# Shaping a minibinder for a MazG surface

How should a small protein cover a patch of leucines bordered by charged and polar side chains? That is the problem posed by this site on the NTP pyrophosphohydrolase MazG putative catalytic core domain-containing protein from Streptomycetaceae.

Target sequence: MTLNTGIGEDTWATIERLKDWLDAKDNATPGEARLLRLLKIQEEVGEVAQAAMGAMNANPRKGHSHTWDDVQNELCDVILSSMVALATITPDAAKRFQERLDAVAERSLA

Starting minibinder, 78 residues: SKEREFLRRLAREMWEANPKLRPLLAALGLDEDSLYAILRILASHQGVDFDSPDQAASFARRARRRFGILADAHAASQ

Backbone model:
Amino acid sequence: MTLNTGIGEDTWATIERLKDWLDAKDNATPGEARLLRLLKIQEEVGEVAQAAMGAMNANPRKGHSHTWDDVQNELCDVILSSMVALATITPDAAKRFQERLDAVAERSLA
Amino acid sequence: SKEREFLRRLAREMWEANPKLRPLLAALGLDEDSLYAILRILASHQGVDFDSPDQAASFARRARRRFGILADAHAASQ
């Protein structure tokens, strides 16, 4: 039984269009594209940490450098970059993600 | 251009300085020219102003760290 808690087909279709746009714009080889997409995830994770620190901690010279809305945006960027990277590696990204989600839910929510 | 010269130098330095980086890139079919191409794309995505020495230096530090993490992980898996 597949849980309908995952990401819809419209979302994955948009991710595929974004991947195609990046492929055309970057003019990167397949190997370069794979590495670029993985590096992008690392960058976005760093941005989450930076935004979280800025939202939690005031800088005496600058005040709060970030808001919790910034953290939300950076988290979305981690999700989006990961989805693009998965779509770069496999033509079956939606299926692969759903299988993983179902497996984790079965182990953790059973 | 100033950007291209900086990024070519950075790619060469990274390629020569980190012995774990070359096996990582080779596993993906990539070489030093590929490293330059990737750095150029990353800099463009990040909107780096290469007329700012501080921004250029910050980019180089981040690039070395990000590639270093992947290179270490690759070496550990061998």
């Amino acid at each position: 039984m597949t849980l309908n808690t995952g990401i819809g087909e419209d979302t994955w279709a948009t991710i595929e269009r974004l991947k195609d746009w990046l492929d055309a714009k970057d003019n990167a080889t397949p190997g370069e594209a794979r590495l670029l997409r993985l590096l992008k995830i690392q960058e976005e994770v760093g941005e989450v940490a930076q935004a979280a620190m800025g939202a939690m901690n005031a800088n005496p010279r600058k005040g709060h450098s970030h808001t919790w809305d910034d953290v939300q945006n950076e988290l979305c960027d981690v999700i989006l970059s990961s989805m693009v990277a998965l779509a770069t590696i496999t033509p079956d990204a939606a299926k692969r993600f759903q299988e993983r989600l179902d497996a984790v839910a079965e182990r953790s929510l059973a | 251009s100033k950007e291209r010269e900086f990024l070519r130098r950075l790619a060469r330095e990274m390629w020569e300085a980190n012995p774990k980086l070359r096996p990582l890139l080779a596993a993906l079919g990539l070489d030093e020219d590929s490293l330059y191409a990737i750095l150029r794309i990353l800099a463009s995505h990040q909107g780096v102003d290469f007329d700012s020495p501080d921004q250029a230096a910050s980019f180089a530090r981040r690039a070395r760290r990000r590639f270093g993490i992947l290179a270490d992980a690759h070496a550990a898996s061998q």

All structures and binding outcomes here are computed predictions, not measurements. Each step makes one or two swaps in the working design, the best variant so far, and is judged against it.

## The polar borders

Problem: Would you expect p.Leu28Gln, in binder helix 2, to help engage the target?

Solution: Yes, it should help. Leu28 only rests against target Leu35, whereas Gln28 keeps that contact and hydrogen-bonds to target Arg34. An amide plausibly suits this boundary between oily and charged surface. Elsewhere, binder Ile69 meets target Gln42, and binder Phe67 leaves target Leu35. The swap enters the working design.

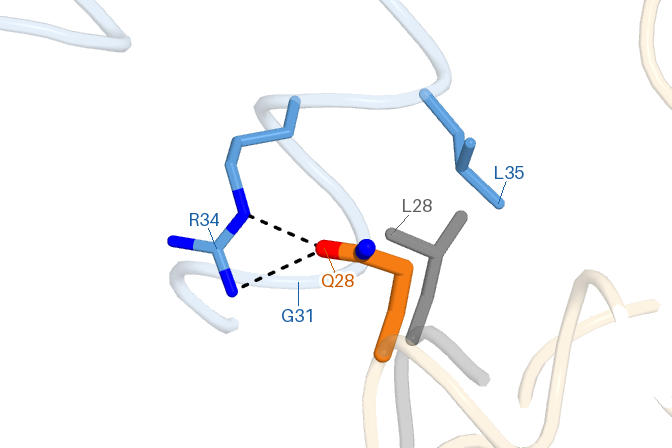
The p.Leu28Gln swap, with the old side chain gray, the new one orange, and target Gly31, Arg34 and Leu35 blue. In every panel, a dashed line is a polar contact in that particular model; some don't hold up in repeat predictions, and the text doesn't count them.

Problem: Can p.Arg66Trp, in helix 4, be regarded as beneficial?

Solution: No, it is predicted to be detrimental. Both side chains lie against target Gln42 and Glu43, and a backbone hydrogen bond to that glutamine persists, but neutral tryptophan loses arginine's salt bridge to Glu43. The lost charge or the rigid bulk may be responsible. Arg66 stays.

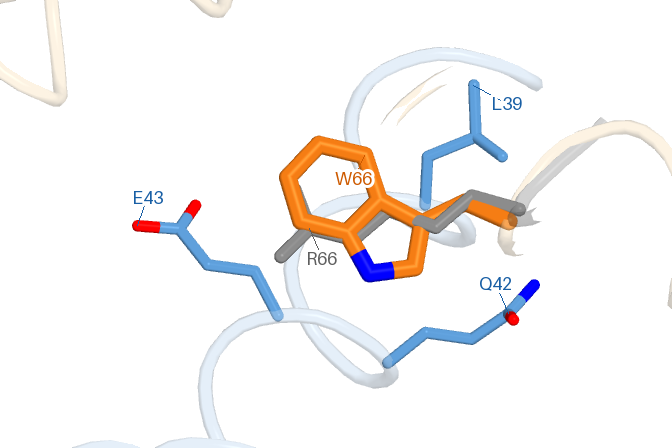
The p.Arg66Trp swap beside target Leu39, Gln42 and Glu43.

Problem: Does pairing p.Gln28Glu with p.Ile41Arg, in helix 3, improve affinity?

Solution: No, predicted affinity drops. Glu28 turns the hydrogen bond with target Arg34 into a salt bridge. Arg41 keeps isoleucine's contacts with target Asp26 and Leu36, reaches Ala28, and hydrogen-bonds to the backbone of Asp26 and Asn27. These apparent gains do not explain the decline, and neither swap can be blamed alone. Both are discarded.

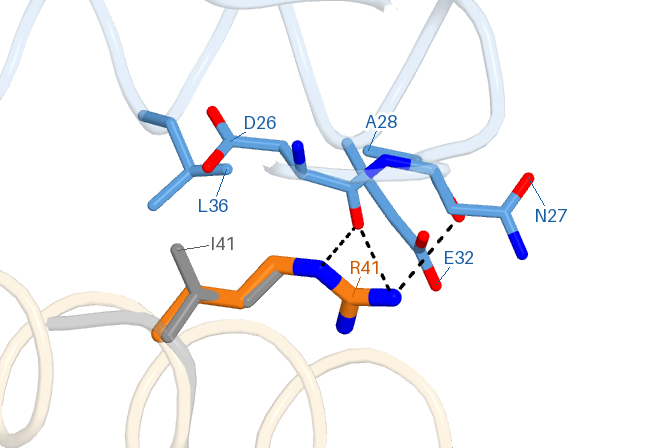
The p.Ile41Arg swap near target Asp26, Asn27, Ala28 and Leu36.

## Helix 3 and the leucine patch

Problem: Would you expect p.Ile38Lys, in helix 3, to aid engagement?

Solution: No, it should hinder engagement severely. Ile38 nestles against target Glu32, Leu35 and Leu36, while the lysine variant cannot be placed reliably on the target. Burying a charge among leucines is probably too costly, even with a glutamate nearby. Ile38 remains.

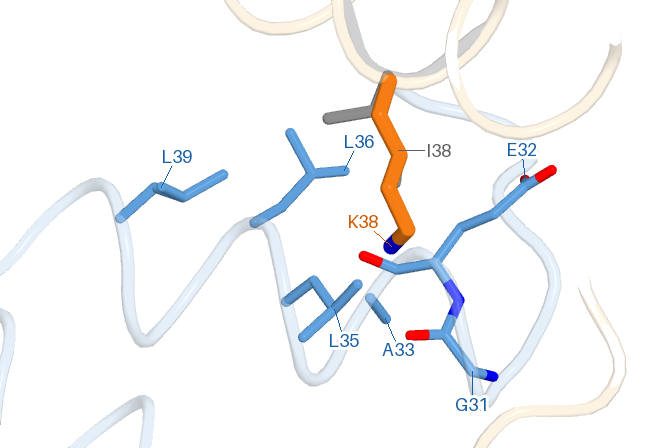
The p.Ile38Lys variant laid onto the earlier design's pose, near target Glu32, Leu35 and Leu36.

Problem: Can p.Ala37Asn and p.Leu42Gln, both in helix 3, be considered a beneficial pair?

Solution: Yes, the pair is predicted to be beneficial. Ala37 hardly reaches target Glu32, but the longer Asn37 lies against it and donates a hydrogen bond. Binder Gln42 touches target Leu36 as leucine did. Binder Ser34 also bonds to Glu32, while binder Gln28 slips off target Leu35. The added bonding may explain the gain, though this step isolates neither swap. Both are carried forward.

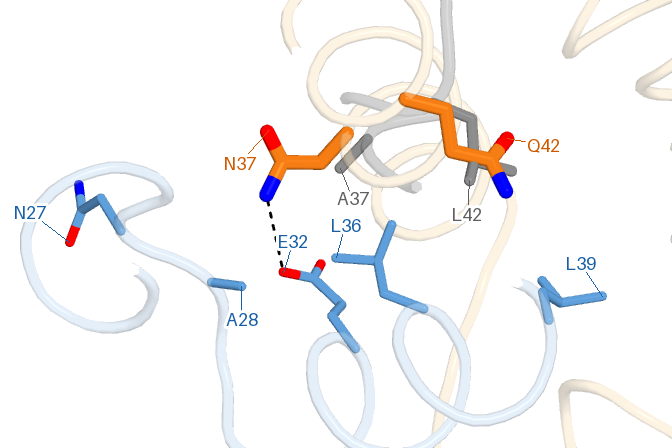
The p.Ala37Asn and p.Leu42Gln swaps with target Glu32, Leu36 and Leu39.

Problem: Does p.Ile38Tyr improve affinity for the target?

Solution: No, predicted affinity falls sharply. Isoleucine fits against target Glu32 and Leu35, but with tyrosine no dependable complex emerges. The large ring and its hydroxyl may not fit between the helices. The working design is unchanged.

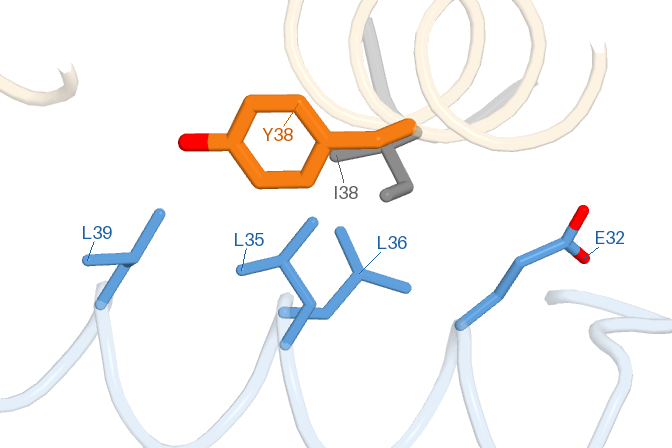
The p.Ile38Tyr swap among target Glu32, Leu35, Leu36 and Leu39.

Problem: Would you expect p.Ile41Lys together with p.Phe67Leu, in helix 4, to help?

Solution: No, they should hinder engagement greatly. Lys41 retains isoleucine's contacts with target Asp26 and Leu36, but the smaller Leu67 loses phenylalanine's hold on target Leu39. Binder Asn37 also stops resting against target Glu32. Either lost hydrophobic cover or a charge beside Leu36 could be at fault. Neither swap is kept.

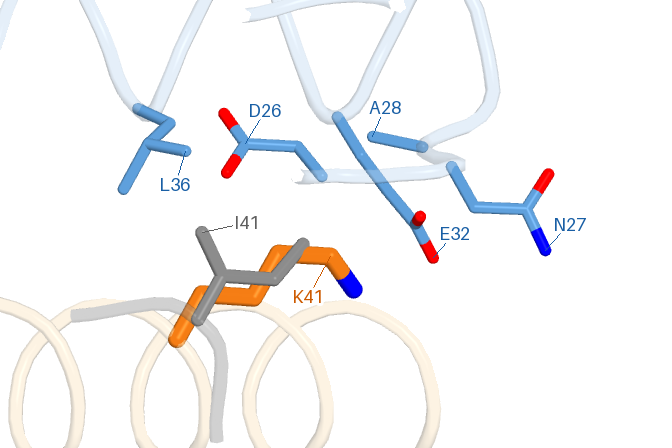
The p.Ile41Lys swap near target Asp26, Glu32 and Leu36.

## Around target Leu39 and Glu43

Problem: Can p.Arg66Lys be regarded as beneficial for engagement?

Solution: No, it is computed to be detrimental. Arg66 here lies along target Gln42 and Glu43. Lysine still touches that glutamine, adds a backbone hydrogen bond to it, and trades packing against Glu43 for a salt bridge. The contacts give no clear cause, but positive charge alone seems insufficient. Arg66 is retained.

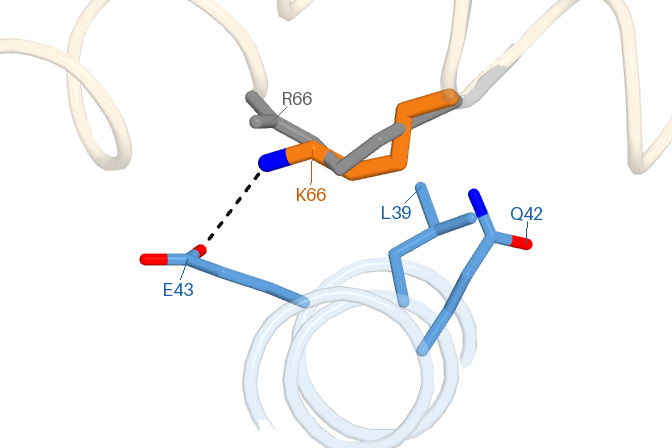
The p.Arg66Lys swap beside target Leu39, Gln42 and Glu43.

Problem: Can you tell whether p.Gln46His, in helix 3, improves affinity?

Solution: Predicted affinity is steady. Gln46 only grazes target Glu43, whereas His46 hydrogen-bonds to it. Meanwhile binder Ser34 loses its bond to target Glu32, so the changes may offset each other. The working design keeps Gln46.

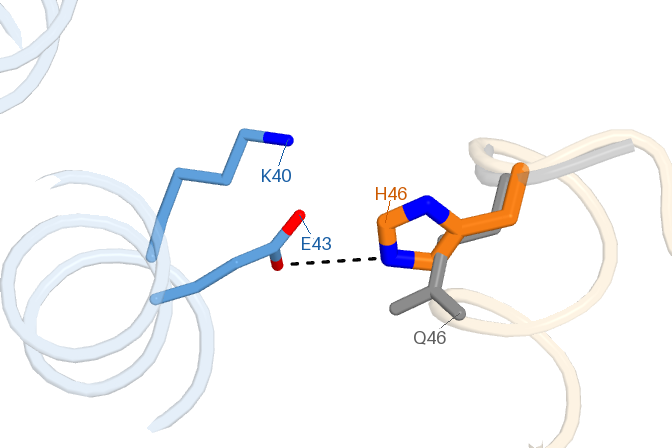
The p.Gln46His swap with target Lys40 and Glu43.

Problem: Would you expect p.Leu70Asn, in helix 4, to help the binder?

Solution: No, it should hinder engagement. Leu70 leans on target Leu39, while polar Asn70 finds no lasting partner, and binder Ile69 loses target Gln42. A salt bridge from binder Arg66 to target Glu43 appears, but seemingly cannot replace the lost packing. Leu70 stays.

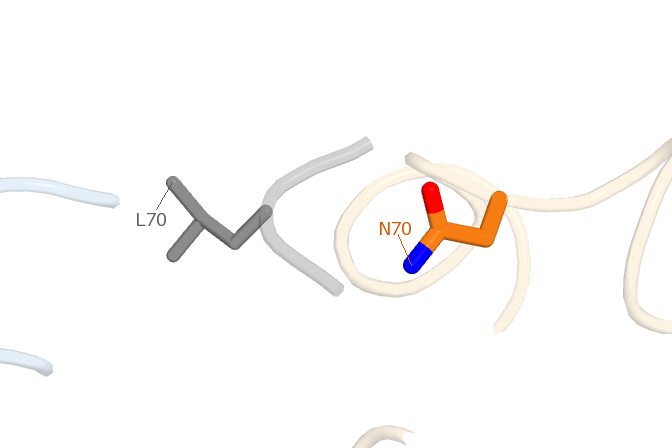
The p.Leu70Asn swap, with the old binder laid onto the new pose and no target residue near enough to draw.

## Along helix 3

Problem: Can p.His45Phe, in helix 3, be counted as beneficial?

Solution: No, it is predicted to be detrimental. His45 hydrogen-bonds to target Asp26. The phenylalanine ring cannot, and it merely brushes target Lys40. A bulky nonpolar group probably sits poorly among these charges, and the swap is dropped.

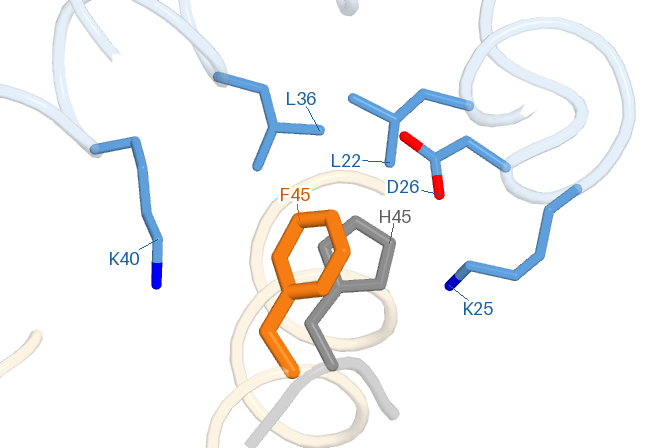
The p.His45Phe swap near target Lys25, Asp26 and Lys40.

Problem: Does p.Ile38Glu raise affinity?

Solution: No, predicted affinity drops steeply. Isoleucine's fit against target Glu32 and Leu35 gives way to an uncertain binding arrangement. Glutamate would probably face both burial among leucines and repulsion from Glu32. Ile38 is kept.

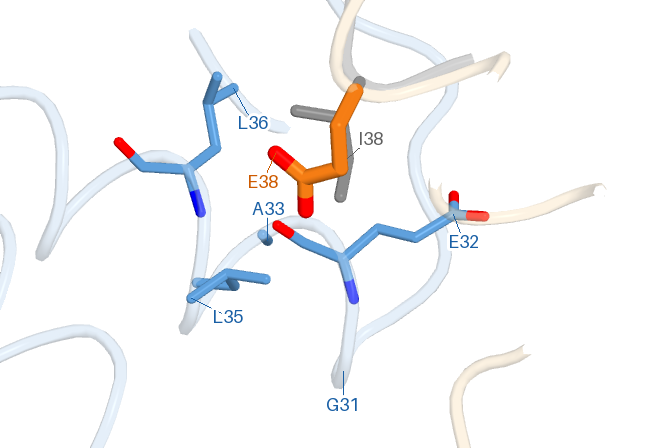
The p.Ile38Glu swap among target Glu32, Leu35 and Leu36.

Problem: Would you expect p.Ile38Tyr to help when combined with p.His45Lys?

Solution: No, the pair should badly hinder engagement. Ile38 contacts target Glu32 and Leu35, and His45 bonds to target Asp26, but the variant has no trustworthy placement to compare. Tyrosine alone already has this effect, so the step shows only that Lys45 does not rescue it. Both are discarded.

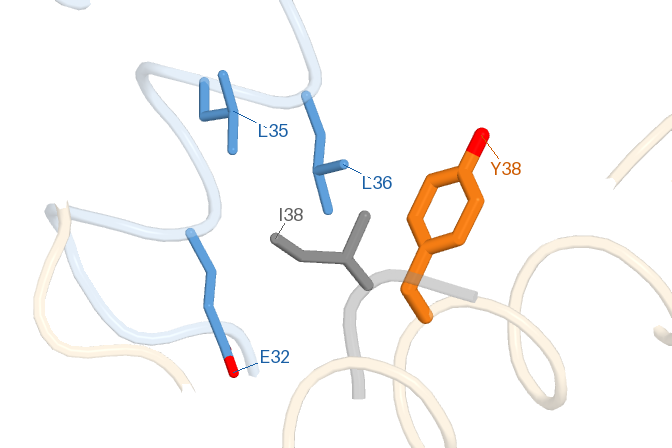
The p.Ile38Tyr swap with target Glu32, Leu35 and Leu36.

## Around target Leu35

Problem: Can p.Leu30Phe, in a binder loop, together with p.Arg66His be regarded as beneficial?

Solution: No, the pair is predicted to be inconsequential. Phe30 covers target Gly31, Glu32 and Leu35 just as leucine does. His66 gives up target Glu43 but hydrogen-bonds to target Gln42. Binder Ser34 loses its bond to Glu32, and binder Phe67 leaves target Leu39. The swaps may each be neutral or may cancel, and neither is adopted.

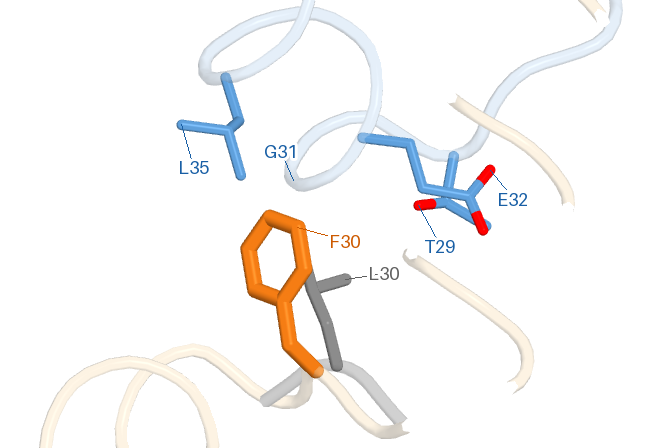
The p.Leu30Phe swap beside target Thr29, Gly31, Glu32 and Leu35.

Problem: Does p.Ile38Leu improve affinity?

Solution: No, modelled affinity holds steady. Leucine keeps contact with target Glu32 and shifts from target Leu35 to Leu36, with mixed gains and losses around it. Unlike lysine, glutamate or tyrosine, it matches isoleucine in size and oiliness, which likely explains the tolerance. Ile38 stays in the working design.

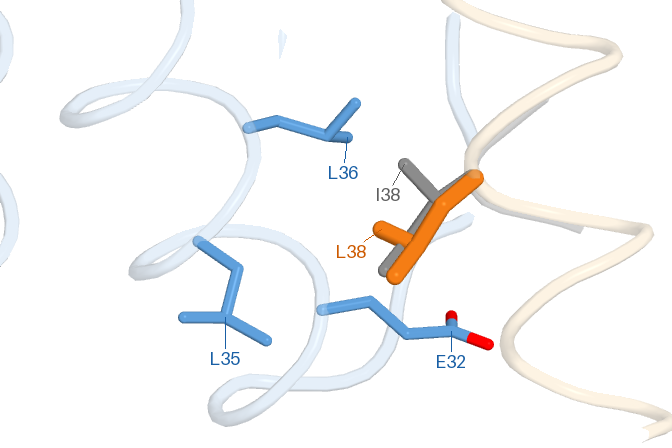
The p.Ile38Leu swap against target Glu32, Leu35 and Leu36.

Problem: Would you expect p.Leu25Val, in helix 2, to help engage the target?

Solution: Yes, it should help. Leu25 only skims target Leu35, and Val25 has no consistent target contact, so the benefit is probably indirect. A smaller side chain may let the helices settle differently: binder Gln28 and Gln46 now rest against target Leu35 and Glu43, respectively, although binder Ser34 loses its bond to target Glu32. Val25 is carried forward.

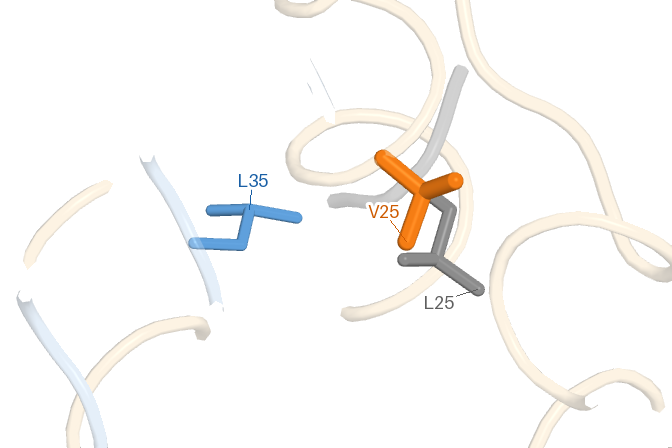
The p.Leu25Val swap near target Leu35.

Problem: Can the reversal p.Gln28Leu be considered beneficial in this setting?

Solution: No, it is computed to be detrimental. Leucine still touches target Leu35 but cannot hydrogen-bond to target Arg34. New bonds from binder Ser34 to target Glu32 and from binder Arg40 to the target Asp26 backbone apparently do not compensate. This agrees with the first step, and Gln28 remains.

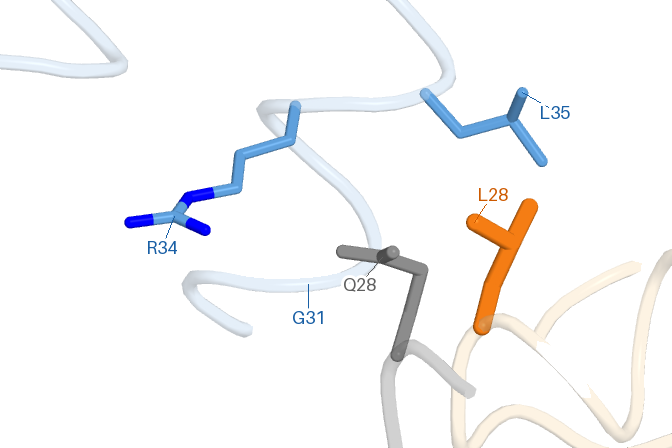
The p.Gln28Leu swap with target Gly31, Arg34 and Leu35.

## The flanks at target Gln42 and Asp26

Problem: Does p.Arg66Phe improve affinity for the target?

Solution: No, predicted affinity falls a long way. Phenylalanine still touches target Gln42 but loses the backbone bond to it, and leaves target Glu43 for target Leu38 and Leu39. Binder Gln42 gains target Leu39 and Lys40, yet binder Phe67 and Leu70 both lose Leu39, and binder Ile69 loses target Gln42. The ring may displace its own neighbors on helix 4. Arg66 stays.

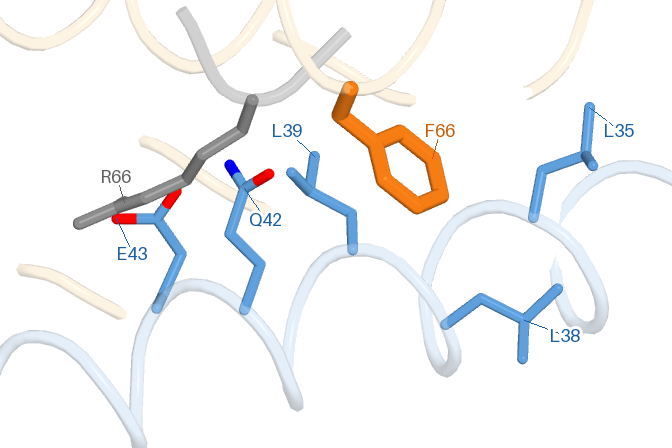
The p.Arg66Phe swap near target Leu38, Leu39, Gln42 and Glu43.

Problem: Would you expect p.His45Ser to help?

Solution: No, predicted engagement seems unaffected. His45 now hydrogen-bonds to target Lys25 and Asp26, while Ser45 scarcely reaches target Lys40. Those bonds therefore look dispensable, suggesting that phenylalanine's penalty here comes from nonpolar bulk. The working design keeps His45.

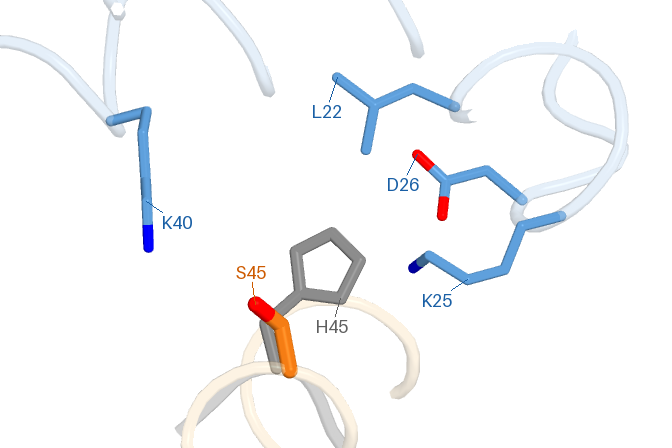
The p.His45Ser swap near target Lys25, Asp26 and Lys40.

## The whole interface

The best design carries p.Leu25Val, p.Leu28Gln, p.Ala37Asn and p.Leu42Gln. It is predicted to engage the target far better than the start, with a confidently modelled interface.

Final sequence: SKEREFLRRLAREMWEANPKLRPLVAAQGLDEDSLYNILRIQASHQGVDFDSPDQAASFARRARRRFGILADAHAASQ

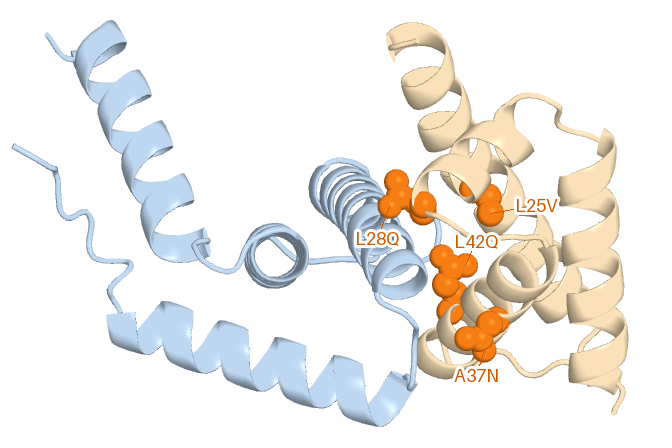
The final complex, with the target pale blue, the binder pale orange and the side chains that differ from the start as orange spheres.

The predictions favor hydrophobic cover for the target's leucines. Binder position 38 needs a medium aliphatic side chain, isoleucine or leucine, facing target Leu35 and Leu36. Binder Ile41 adds cover on Leu36, while binder Phe67 and Leu70 cover target Leu39, though of these three only Leu70 is tested alone.

Around that patch, they favor polar partners: binder Gln28 for target Arg34, binder Asn37 (introduced with binder Gln42) for target Glu32, and binder Arg66 along target Gln42 and Glu43. Binder position 45 accepts histidine or serine, and position 46 glutamine or histidine. Just off the interface, valine is preferred to leucine at binder position 25.

The choices they disfavor in the binder are a charge or tyrosine at 38, leucine at 28, phenylalanine at 45, asparagine at 70, and lysine, tryptophan or especially phenylalanine at 66. An added salt bridge does not by itself promise better predicted binding, particularly when cover over the target's leucines is lost.